# Designing a minibinder for a cytochrome b5 heme-binding domain

The target is a cytochrome b5 heme-binding domain-containing protein from Streptophytina: MAYARVGNITAGELKKFDGSDPTLPVCVAIRGKVYNVSSATNFYGPGGPYAVFAGKDASRGLAKMSTKPDEVSGPLDDLSEKEMTTLLDWEKKFSDKYPVVGGIVSSG

The starting design is a 71-residue minibinder: SNNMTKDELIKELYRLADKINKGESERKVLRQTRALRRIGEIDPKVADRLTKVFMQVGLDNMDKEDVDDDD

Modelled complex:
Amino acid sequence: MAYARVGNITAGELKKFDGSDPTLPVCVAIRGKVYNVSSATNFYGPGGPYAVFAGKDASRGLAKMSTKPDEVSGPLDDLSEKEMTTLLDWEKKFSDKYPVVGGIVSSG
Amino acid sequence: SNNMTKDELIKELYRLADKINKGESERKVLRQTRALRRIGEIDPKVADRLTKVFMQVGLDNMDKEDVDDDD
């Protein structure tokens, strides 16, 4: 099956799961959890509308409803209540639709 | 100057976002993504607004059962 866990990885290691290597799953991180989104390659794969999230911590971009590369990152301390609610809505939808296959750890 | 370009694109992308979330073909998704990127090169504020609409439709429909209500 294509459910292989990627384990606990750094943000740098996550980058290889961006869809550029068809032998690897396509993954997106949200609030420290790594989701396998390979079932939705039309969205997250190369050329898709959400390709910028693939291989990245997408938390901030999802909270802000943004695909700007500068906003595809993990920091959340400045989010408004509405943005945090939006992020939690996305997280719930991801957890219902995609398997969690790992987590993000600090490199240091 | 032509509101037709921006207003028509907004309406079209809203319609297409709804169809994409209901299982549209991969080819159509890629075409729309390229159109959004080209708009962003011309008018980043319009592209930002269309992205928010696209993502909001996606969020609203992500957990919905597959129903055949394409118009």
């Amino acid at each position: 099956m294509a459910y292989a866990r990627v384990g606990n990885i750094t943000a740098g290691e996550l980058k290889k799961f961006d869809g550029s290597d068809p032998t690897l799953p396509v993954c997106v991180a949200i609030r420290g959890k790594v989701y396998n989104v390979s079932s939705a390659t039309n969205f997250y794969g190369p050329g898709g509308p959400y390709a910028v999230f693939a291989g990245k911590d997408a938390s901030r971009g999802l909270a802000k409803m943004s695909t700007k590369p500068d906003e595809v990152s993990g920091p959340l301390d400045d989010l408004s209540e509405k943005e945090m609610t939006t992020l939690l809505d996305w997280e719930k939808k991801f957890s219902d639709k995609y398997p969690v296959v790992g987590g993000i750890v600090s490199s240091g | 100057s032509n509101n037709m370009t921006k207003d028509e694109l907004i309406k079209e992308l809203y319609r297409l976002a709804d169809k994409i979330n209901k299982g549209e073909s991969e080819r159509k998704v890629l075409r729309q993504t390229r159109a959004l990127r080209r708009i962003g090169e011309i008018d980043p504020k319009v592209a930002d607004r269309l992205t928010k609409v696209f993502m909001q439709v996606g969020l609203d429909n992500m957990d919905k059962e597959d129903v055949d209500d394409d118009d």

The site on the target combines aromatic residues (F43, Y50, F53, W90, F94 and Y98), nonpolar L62 and M65, and a loop running through G47, G48 and P49. Its polar residues include N42, K68, K93 and K97. The binder's second helix lies by the target's N42 and P49, while its third helix and the following loop cover most of the aromatic surface.

All structures and outcomes here are computed rather than measured, so read every effect on binding as a prediction.

## 1. N21I/L30H

Binder N21 grazes target F43, and binder L30 brushes target G47 and G48. What does N21I/L30H do to the starting design?

The pair is predicted to boost binding, and both edits are carried forward. I21 only skims target F43 and Y50, but H30 rests against target G47 and hydrogen-bonds to the backbone of N42. That bond, which a leucine side chain cannot make, may help, though this variant does not separate the edits.

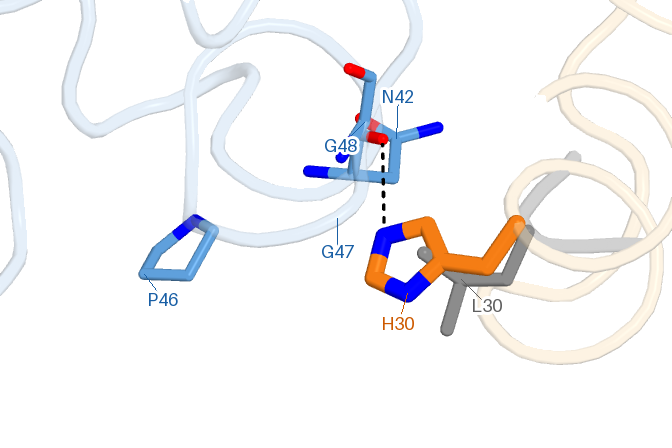
L30H is shown with the old side chain in gray, the new one in orange, and target N42, P46, G47 and G48 in blue. Here and below, any dashes link polar atoms that lie close in one sampled model; some don't hold up in repeat predictions, and the text doesn't count them.

## 2. H30L

Binder H30 now engages target N42 and G47. What happens if H30L restores leucine while I21 stays?

The reversal is computed to be unfavorable. L30 makes only glancing contacts, and the interface shifts: binder R37 gains a hydrogen bond to the target's G48 backbone, while binder K52 loses one to the K64 backbone. Histidine appears useful in this background, plausibly through its own hydrogen bond.

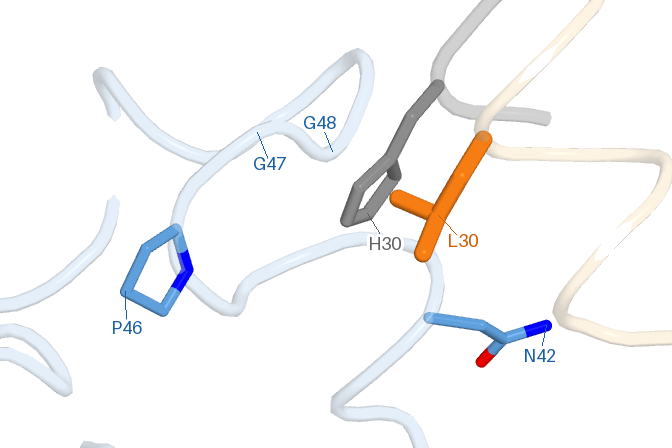
H30L is shown with target N42, P46, G47 and G48.

## 3. G58M

Binder G58, in the third helix, hardly reaches target Y50. How does the long side chain of G58M fare?

Predicted binding is about the same, so glycine stays. M58 nestles against target F43, Y50 and W90, and binder E65 gains a salt bridge to target K97. However, binder H30 loses its hydrogen bond, so gains and losses may cancel.

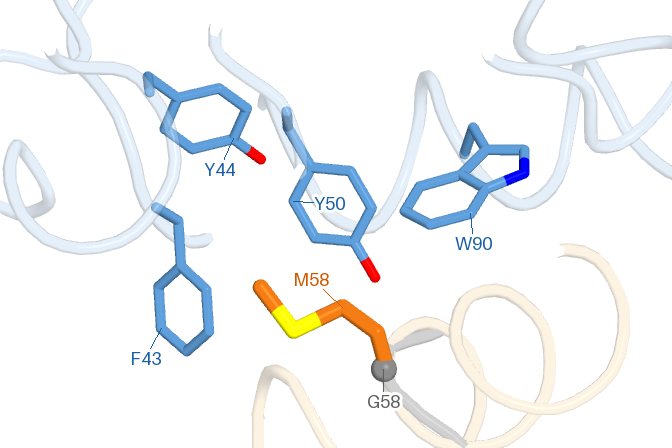
G58M is shown with target F43, Y44, Y50 and W90.

## 4. E24Q/E26D/R37H

Binder E24 brushes target N42, binder E26 lies against it, and binder R37 has no lasting partner. What follows from E24Q/E26D/R37H?

The set is computed to be roughly neutral and is not kept. The shorter D26 retains contact with target N42 and adds a hydrogen bond, while Q24 and H37 hold no steady contacts. An exposed hydrogen bond may gain little over bonding to water.

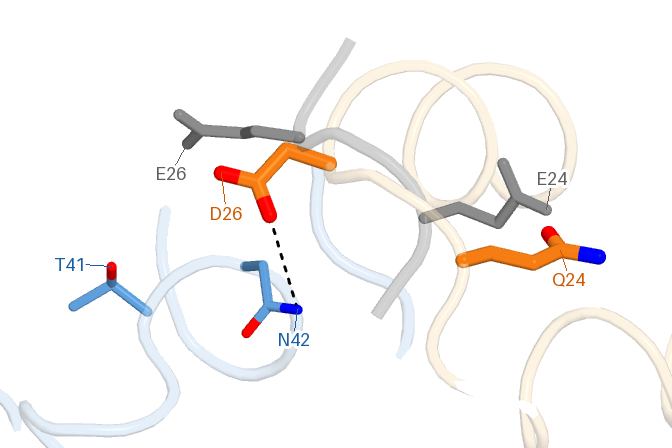
E26D and E24Q are shown with target T41 and N42.

## 5. D63Y

Binder D63, in the loop after the third helix, forms a salt bridge with target K93. What is the effect of D63Y?

This edit is predicted to diminish binding. The variant cannot be placed reliably on the target, so its contacts are unknown. Tyrosine lacks the negative charge that complements lysine, which is a likely cause.

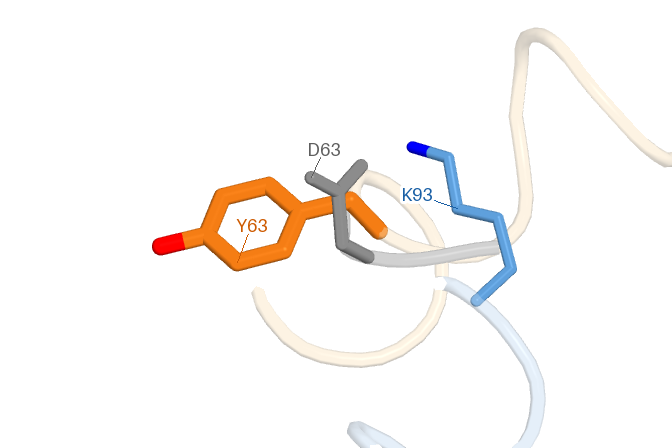
D63Y is shown with target K93.

## 6. H30L/T33F

In the binder's second helix, H30 meets target N42 and G47, and T33 lies on target G48 and P49. How does H30L/T33F compare with the best design so far?

It is a poorer predicted binder, with no dependable binding geometry. H30L alone is already unfavorable in this background, so the result says little about phenylalanine at position 33.

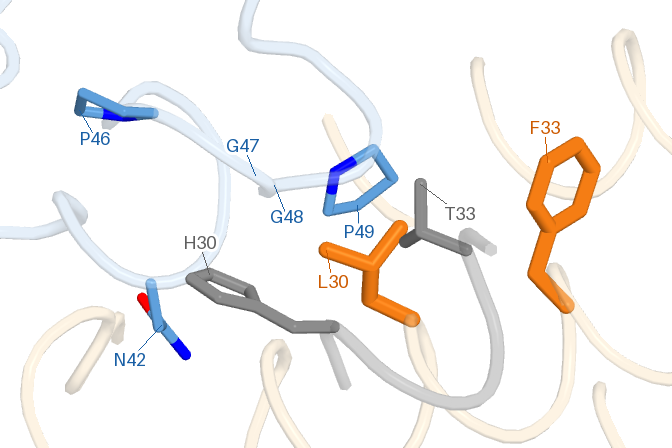
H30L and T33F are shown with target N42, P46, G47, G48 and P49, with the variant laid onto the earlier design's pose.

## 7. E24K

Binder E24 sits in the loop before the second helix, just within reach of target N42. Does reversing its charge with E24K matter?

The computed outcome is essentially unchanged, and the edit is set aside. K24 grazes target N42 much as glutamate does, suggesting that neither charge has an important partner here.

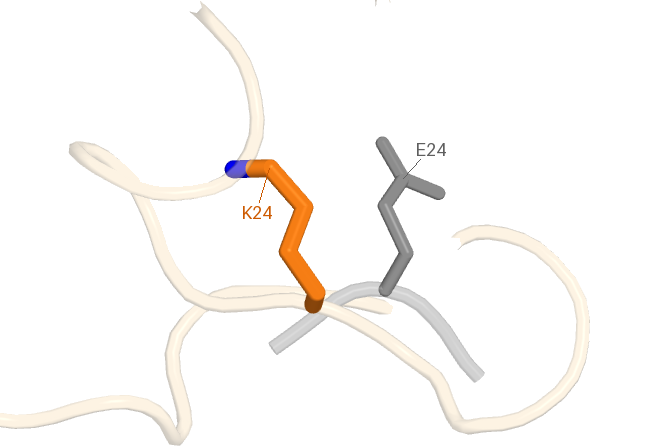
E24K is shown with no target residue close enough to draw.

## 8. Q56R/G58M

Binder Q56 leans on target M65, while binder G58 scarcely meets target Y50. What does Q56R/G58M bring?

Predicted binding stays about level, and neither edit is kept. M58 reaches target Y50 and W90, but R56 only brushes target M65 and T86, and binder E26 loses its contact with target N42. Once more, added contact at position 58 may be offset elsewhere.

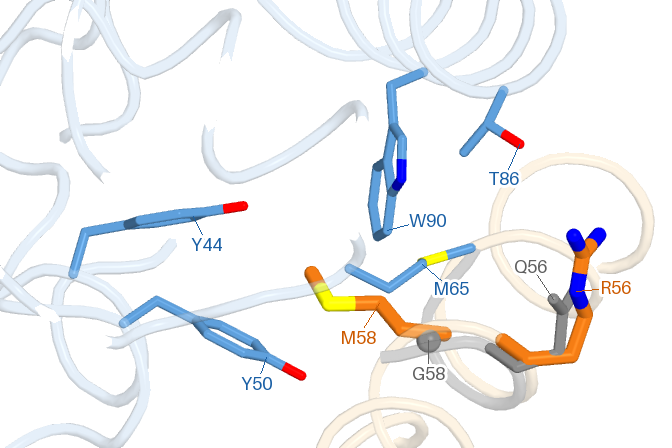
G58M and Q56R are shown with target Y44, Y50, M65, T86 and W90.

## 9. M62F

Binder M62, a loop residue, sits among target W90, K93, F94, K97 and Y98. How does M62F suit this aromatic neighborhood?

The swap is computed to be unfavorable. F62 touches the same residues, so the contacts do not explain the result. Flexible methionine may conform to the pocket better than a rigid ring.

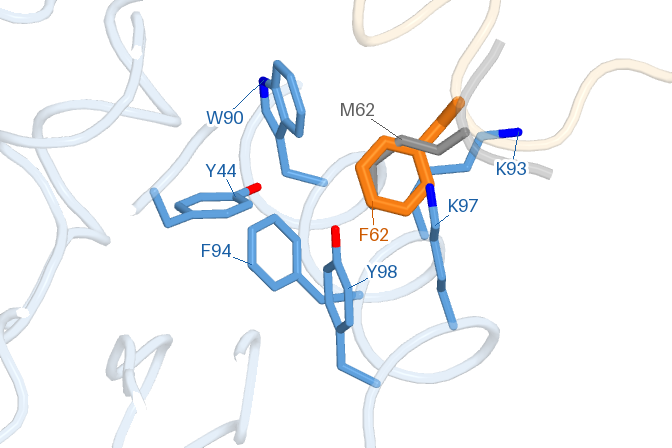
M62F is shown with target Y44, W90, K93, F94, K97 and Y98.

## 10. E26Q/D48W/K52L

Binder E26 contacts target N42, and binder D48 grazes target K68. Binder K52 lies along target M65 and hydrogen-bonds to the K64 backbone. What comes of removing their charges with E26Q/D48W/K52L?

Together the edits are predicted to diminish binding, and the binder's placement becomes uncertain. Losing the lysine's hydrogen bond or the acid near target K68 could contribute, but no single edit can be blamed.

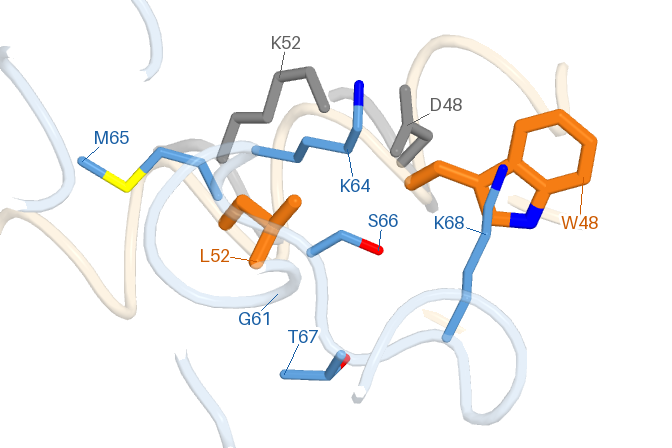
K52L and D48W are shown with target G61, K64, M65, S66, T67 and K68, with the variant laid onto the earlier design's pose.

## 11. I21M

Binder I21, in the first helix, lightly touches target F43 and Y50. What does I21M change?

The variant is a comparable predicted binder, and isoleucine remains. M21 has no persistent target contact, which suggests that the light touches at this position contribute little.

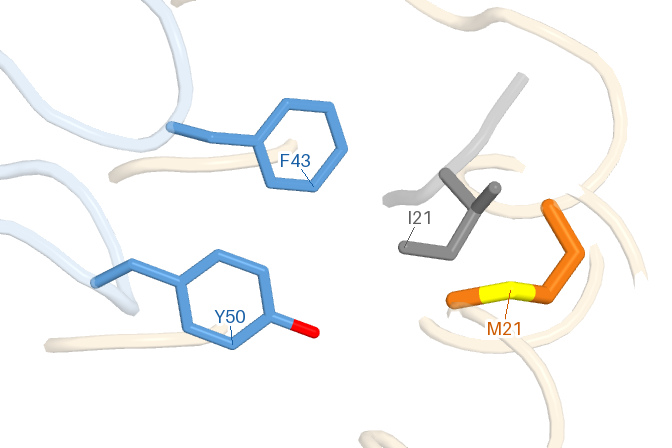
I21M is shown with target F43 and Y50.

## 12. D48E/L59I

Binder D48 skims target K68. Binder L59 fits against target M65, D89, W90 and K93, and its backbone hydrogen-bonds to K93. How does D48E/L59I fare?

It is computed to be strongly unfavorable, and no trustworthy complex emerges. Isoleucine branches closer to the backbone than leucine and might disturb this closely fitted position, though D48E could share responsibility. Chemically similar replacements can still be costly.

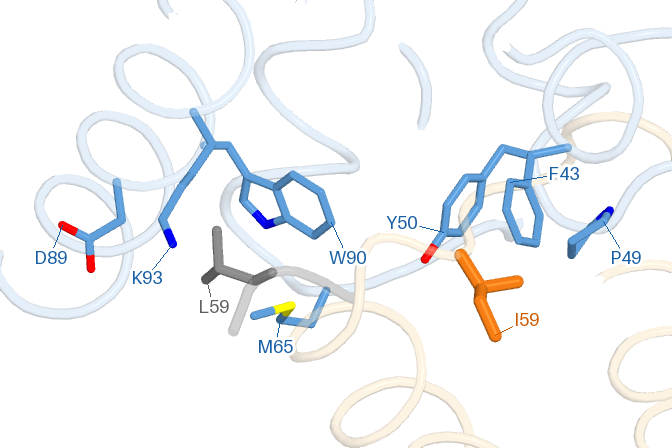
L59I is shown with target F43, P49, Y50, M65, D89, W90 and K93, with the variant laid onto the earlier design's pose.

## 13. L13F/H30L/R49E

Binder L13 and R49, in the first and third helices, have no steady target partners, whereas binder H30 engages target N42 and G47. What does L13F/H30L/R49E do?

The combination is a better predicted binder and becomes the best design so far. L30 merely grazes target N42, but binder E26 gains a hydrogen bond to that residue, and binder R37 gains one to the target's G47 backbone. Binder V29 loses contact with target P49, and binder K52 loses its hydrogen bond.

Only L13F/R49E distinguishes this design from variant 2, so one or both of those edits make the difference, perhaps by adjusting how the helices sit.

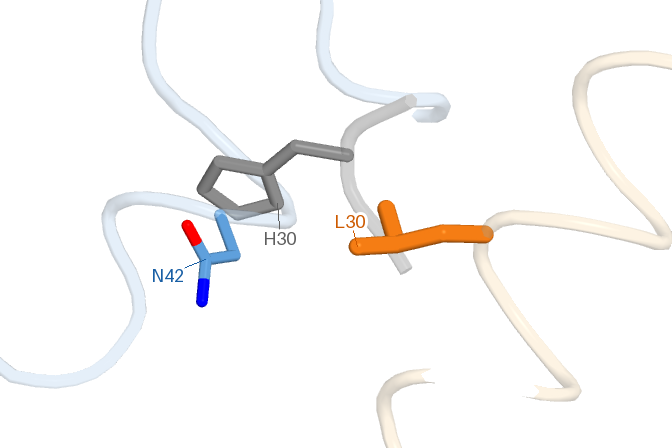
H30L is shown with target N42, with the old binder laid onto the new pose.

## 14. T33F

Binder T33 now rests on target P49. What does T33F do on its own?

The edit is predicted to boost binding and is kept. F33 covers target G48 and P49, and binder L30 settles against target F43 and P49. A flat ring plausibly suits the exposed glycine backbone and proline ring. Variant 6 has the same L30 and F33 without L13F/R49E, so the pair's value appears to depend on its background.

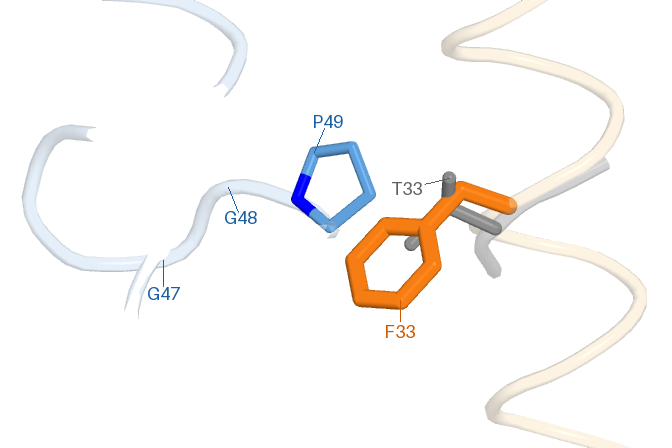
T33F is shown with target G47, G48 and P49.

## 15. V29A/F33V/F54Y

Binder V29 contacts target F43, binder F33 covers target G48 and P49, and binder F54 meets target P49 and Y50. What results from V29A/F33V/F54Y?

This is a far poorer predicted binder. A29 and V33 lose steady contact, while Y54 keeps the old partners. Binder E26 also loses its bond to target N42, and binder R37 approaches the like-charged target K68. Shrinking two nonpolar side chains probably unseats the second helix, although the added hydroxyl may also matter.

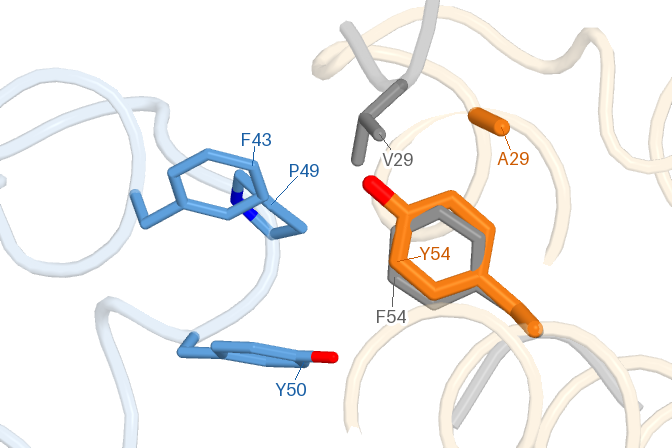
F54Y and V29A are shown with target F43, P49 and Y50.

## 16. G58M

In the best design so far, binder G58 has no lasting target contact. How does G58M behave in this setting?

Here it is predicted to diminish binding sharply. M58 again reaches target Y50 and W90, but binder M55 loses target Y50 and binder D48 loses target K68. In every variant carrying it, methionine's new contacts come with losses elsewhere, and this background may have less room to adjust.

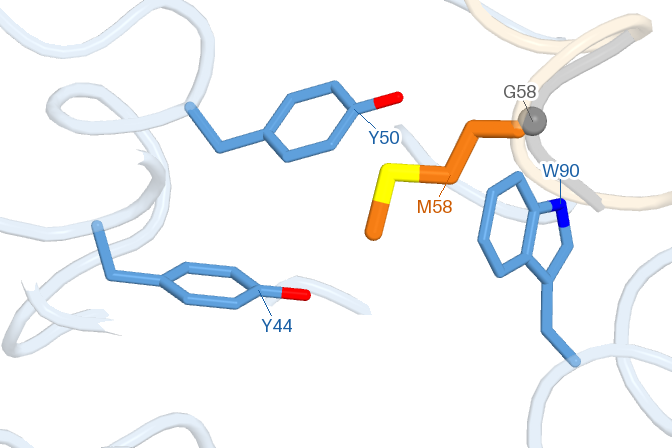
G58M is shown with target Y44, Y50 and W90.

## 17. L59H/D60Y

Binder L59 sits against target M65, D89, W90 and K93, while binder D60 only brushes that lysine. What is the effect of L59H/D60Y?

The pair is computed to be highly unfavorable, leaving the bound arrangement unresolved. Polar histidine may fit poorly where leucine meets methionine and tryptophan, and removing an acid near target K93 could add to the cost.

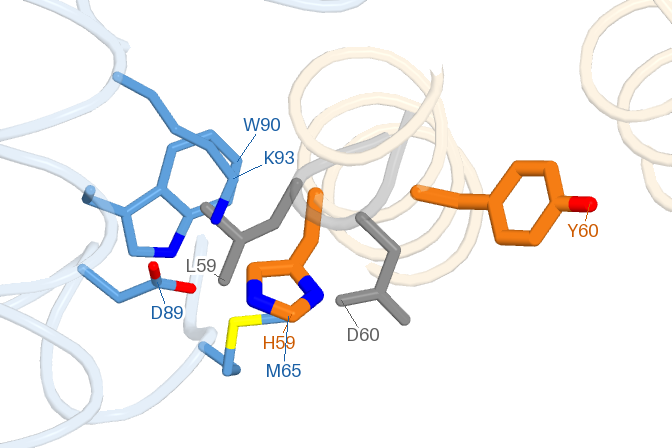
L59H and D60Y are shown with target M65, D89, W90 and K93.

## 18. E24K

Binder E24 now has no consistent contact with the target. What does E24K do in this background?

The edit is computed to be favorable and is carried forward. K24 lies near target K97, another positive charge, and binder L30 loses contact with target N42 and F43. These contacts do not explain the improvement.

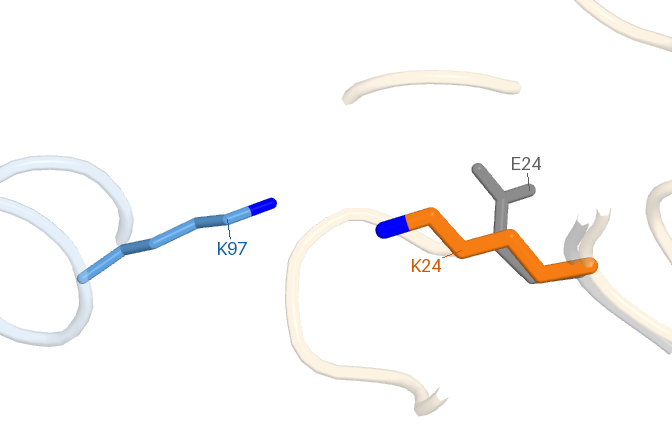
E24K is shown with target K97.

## 19. Q32M

Binder Q32, in the second helix, has no steady partner on the target. Does Q32M make a difference?

Predicted binding is much the same, so glutamine stays. M32 also makes no lasting contact, so its nonpolar surface probably goes unused.

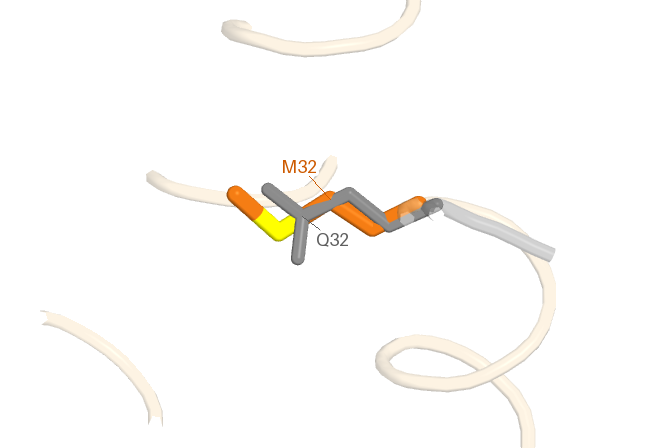
Q32M is shown with no target residue close enough to draw.

## The final design and what the target wants

The overall best is variant 18, a far better predicted binder than the start, with a confidently modeled interface. It carries L13F/N21I/E24K/T33F/R49E, and position 30 is back to leucine.

Its sequence is: SNNMTKDELIKEFYRLADKIIKGKSERKVLRQFRALRRIGEIDPKVADELTKVFMQVGLDNMDKEDVDDDD

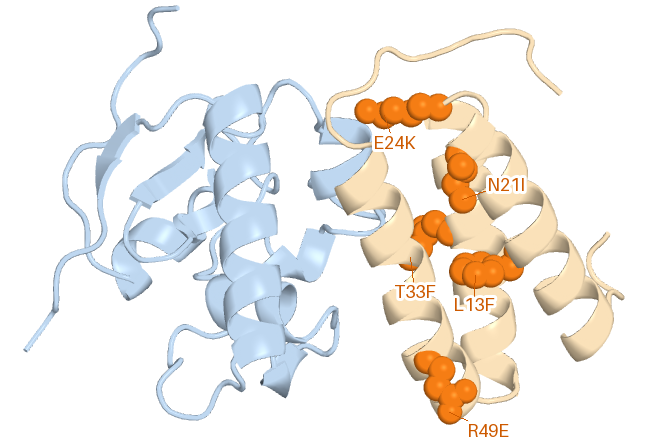
The final complex shows the target in pale blue and the binder in pale orange, with side chains that differ from the start as orange spheres.

The predictions favor a nonpolar center on the binder's third helix and following loop. Binder F54 meets target P49 and Y50, and binder M55 spans target Y50, F53, L62, M65, S66 and W90, though neither is edited alone. Beside target W90, they favor flexible methionine over phenylalanine at binder position 62. They also appear to favor leucine at 59, whose replacements both come with a second edit.

On the binder's second helix, the predictions favor an aromatic ring at 33 over target G48 and P49, once L13F/R49E is present, with nonpolar V29 and L30 alongside. Around the rim, they favor an acid at binder position 63 facing target K93. The final model also pairs binder D48 with target K68, binder E26 with target N42, and binder R37 with the target's G47 backbone.

The predictions argue against adding bulk at binder position 58, shrinking 29 and 33 together, or trading charged rim partners for large uncharged residues. Extra contacts alone do not ensure better predicted binding, and an edit's value can change with the rest of the binder.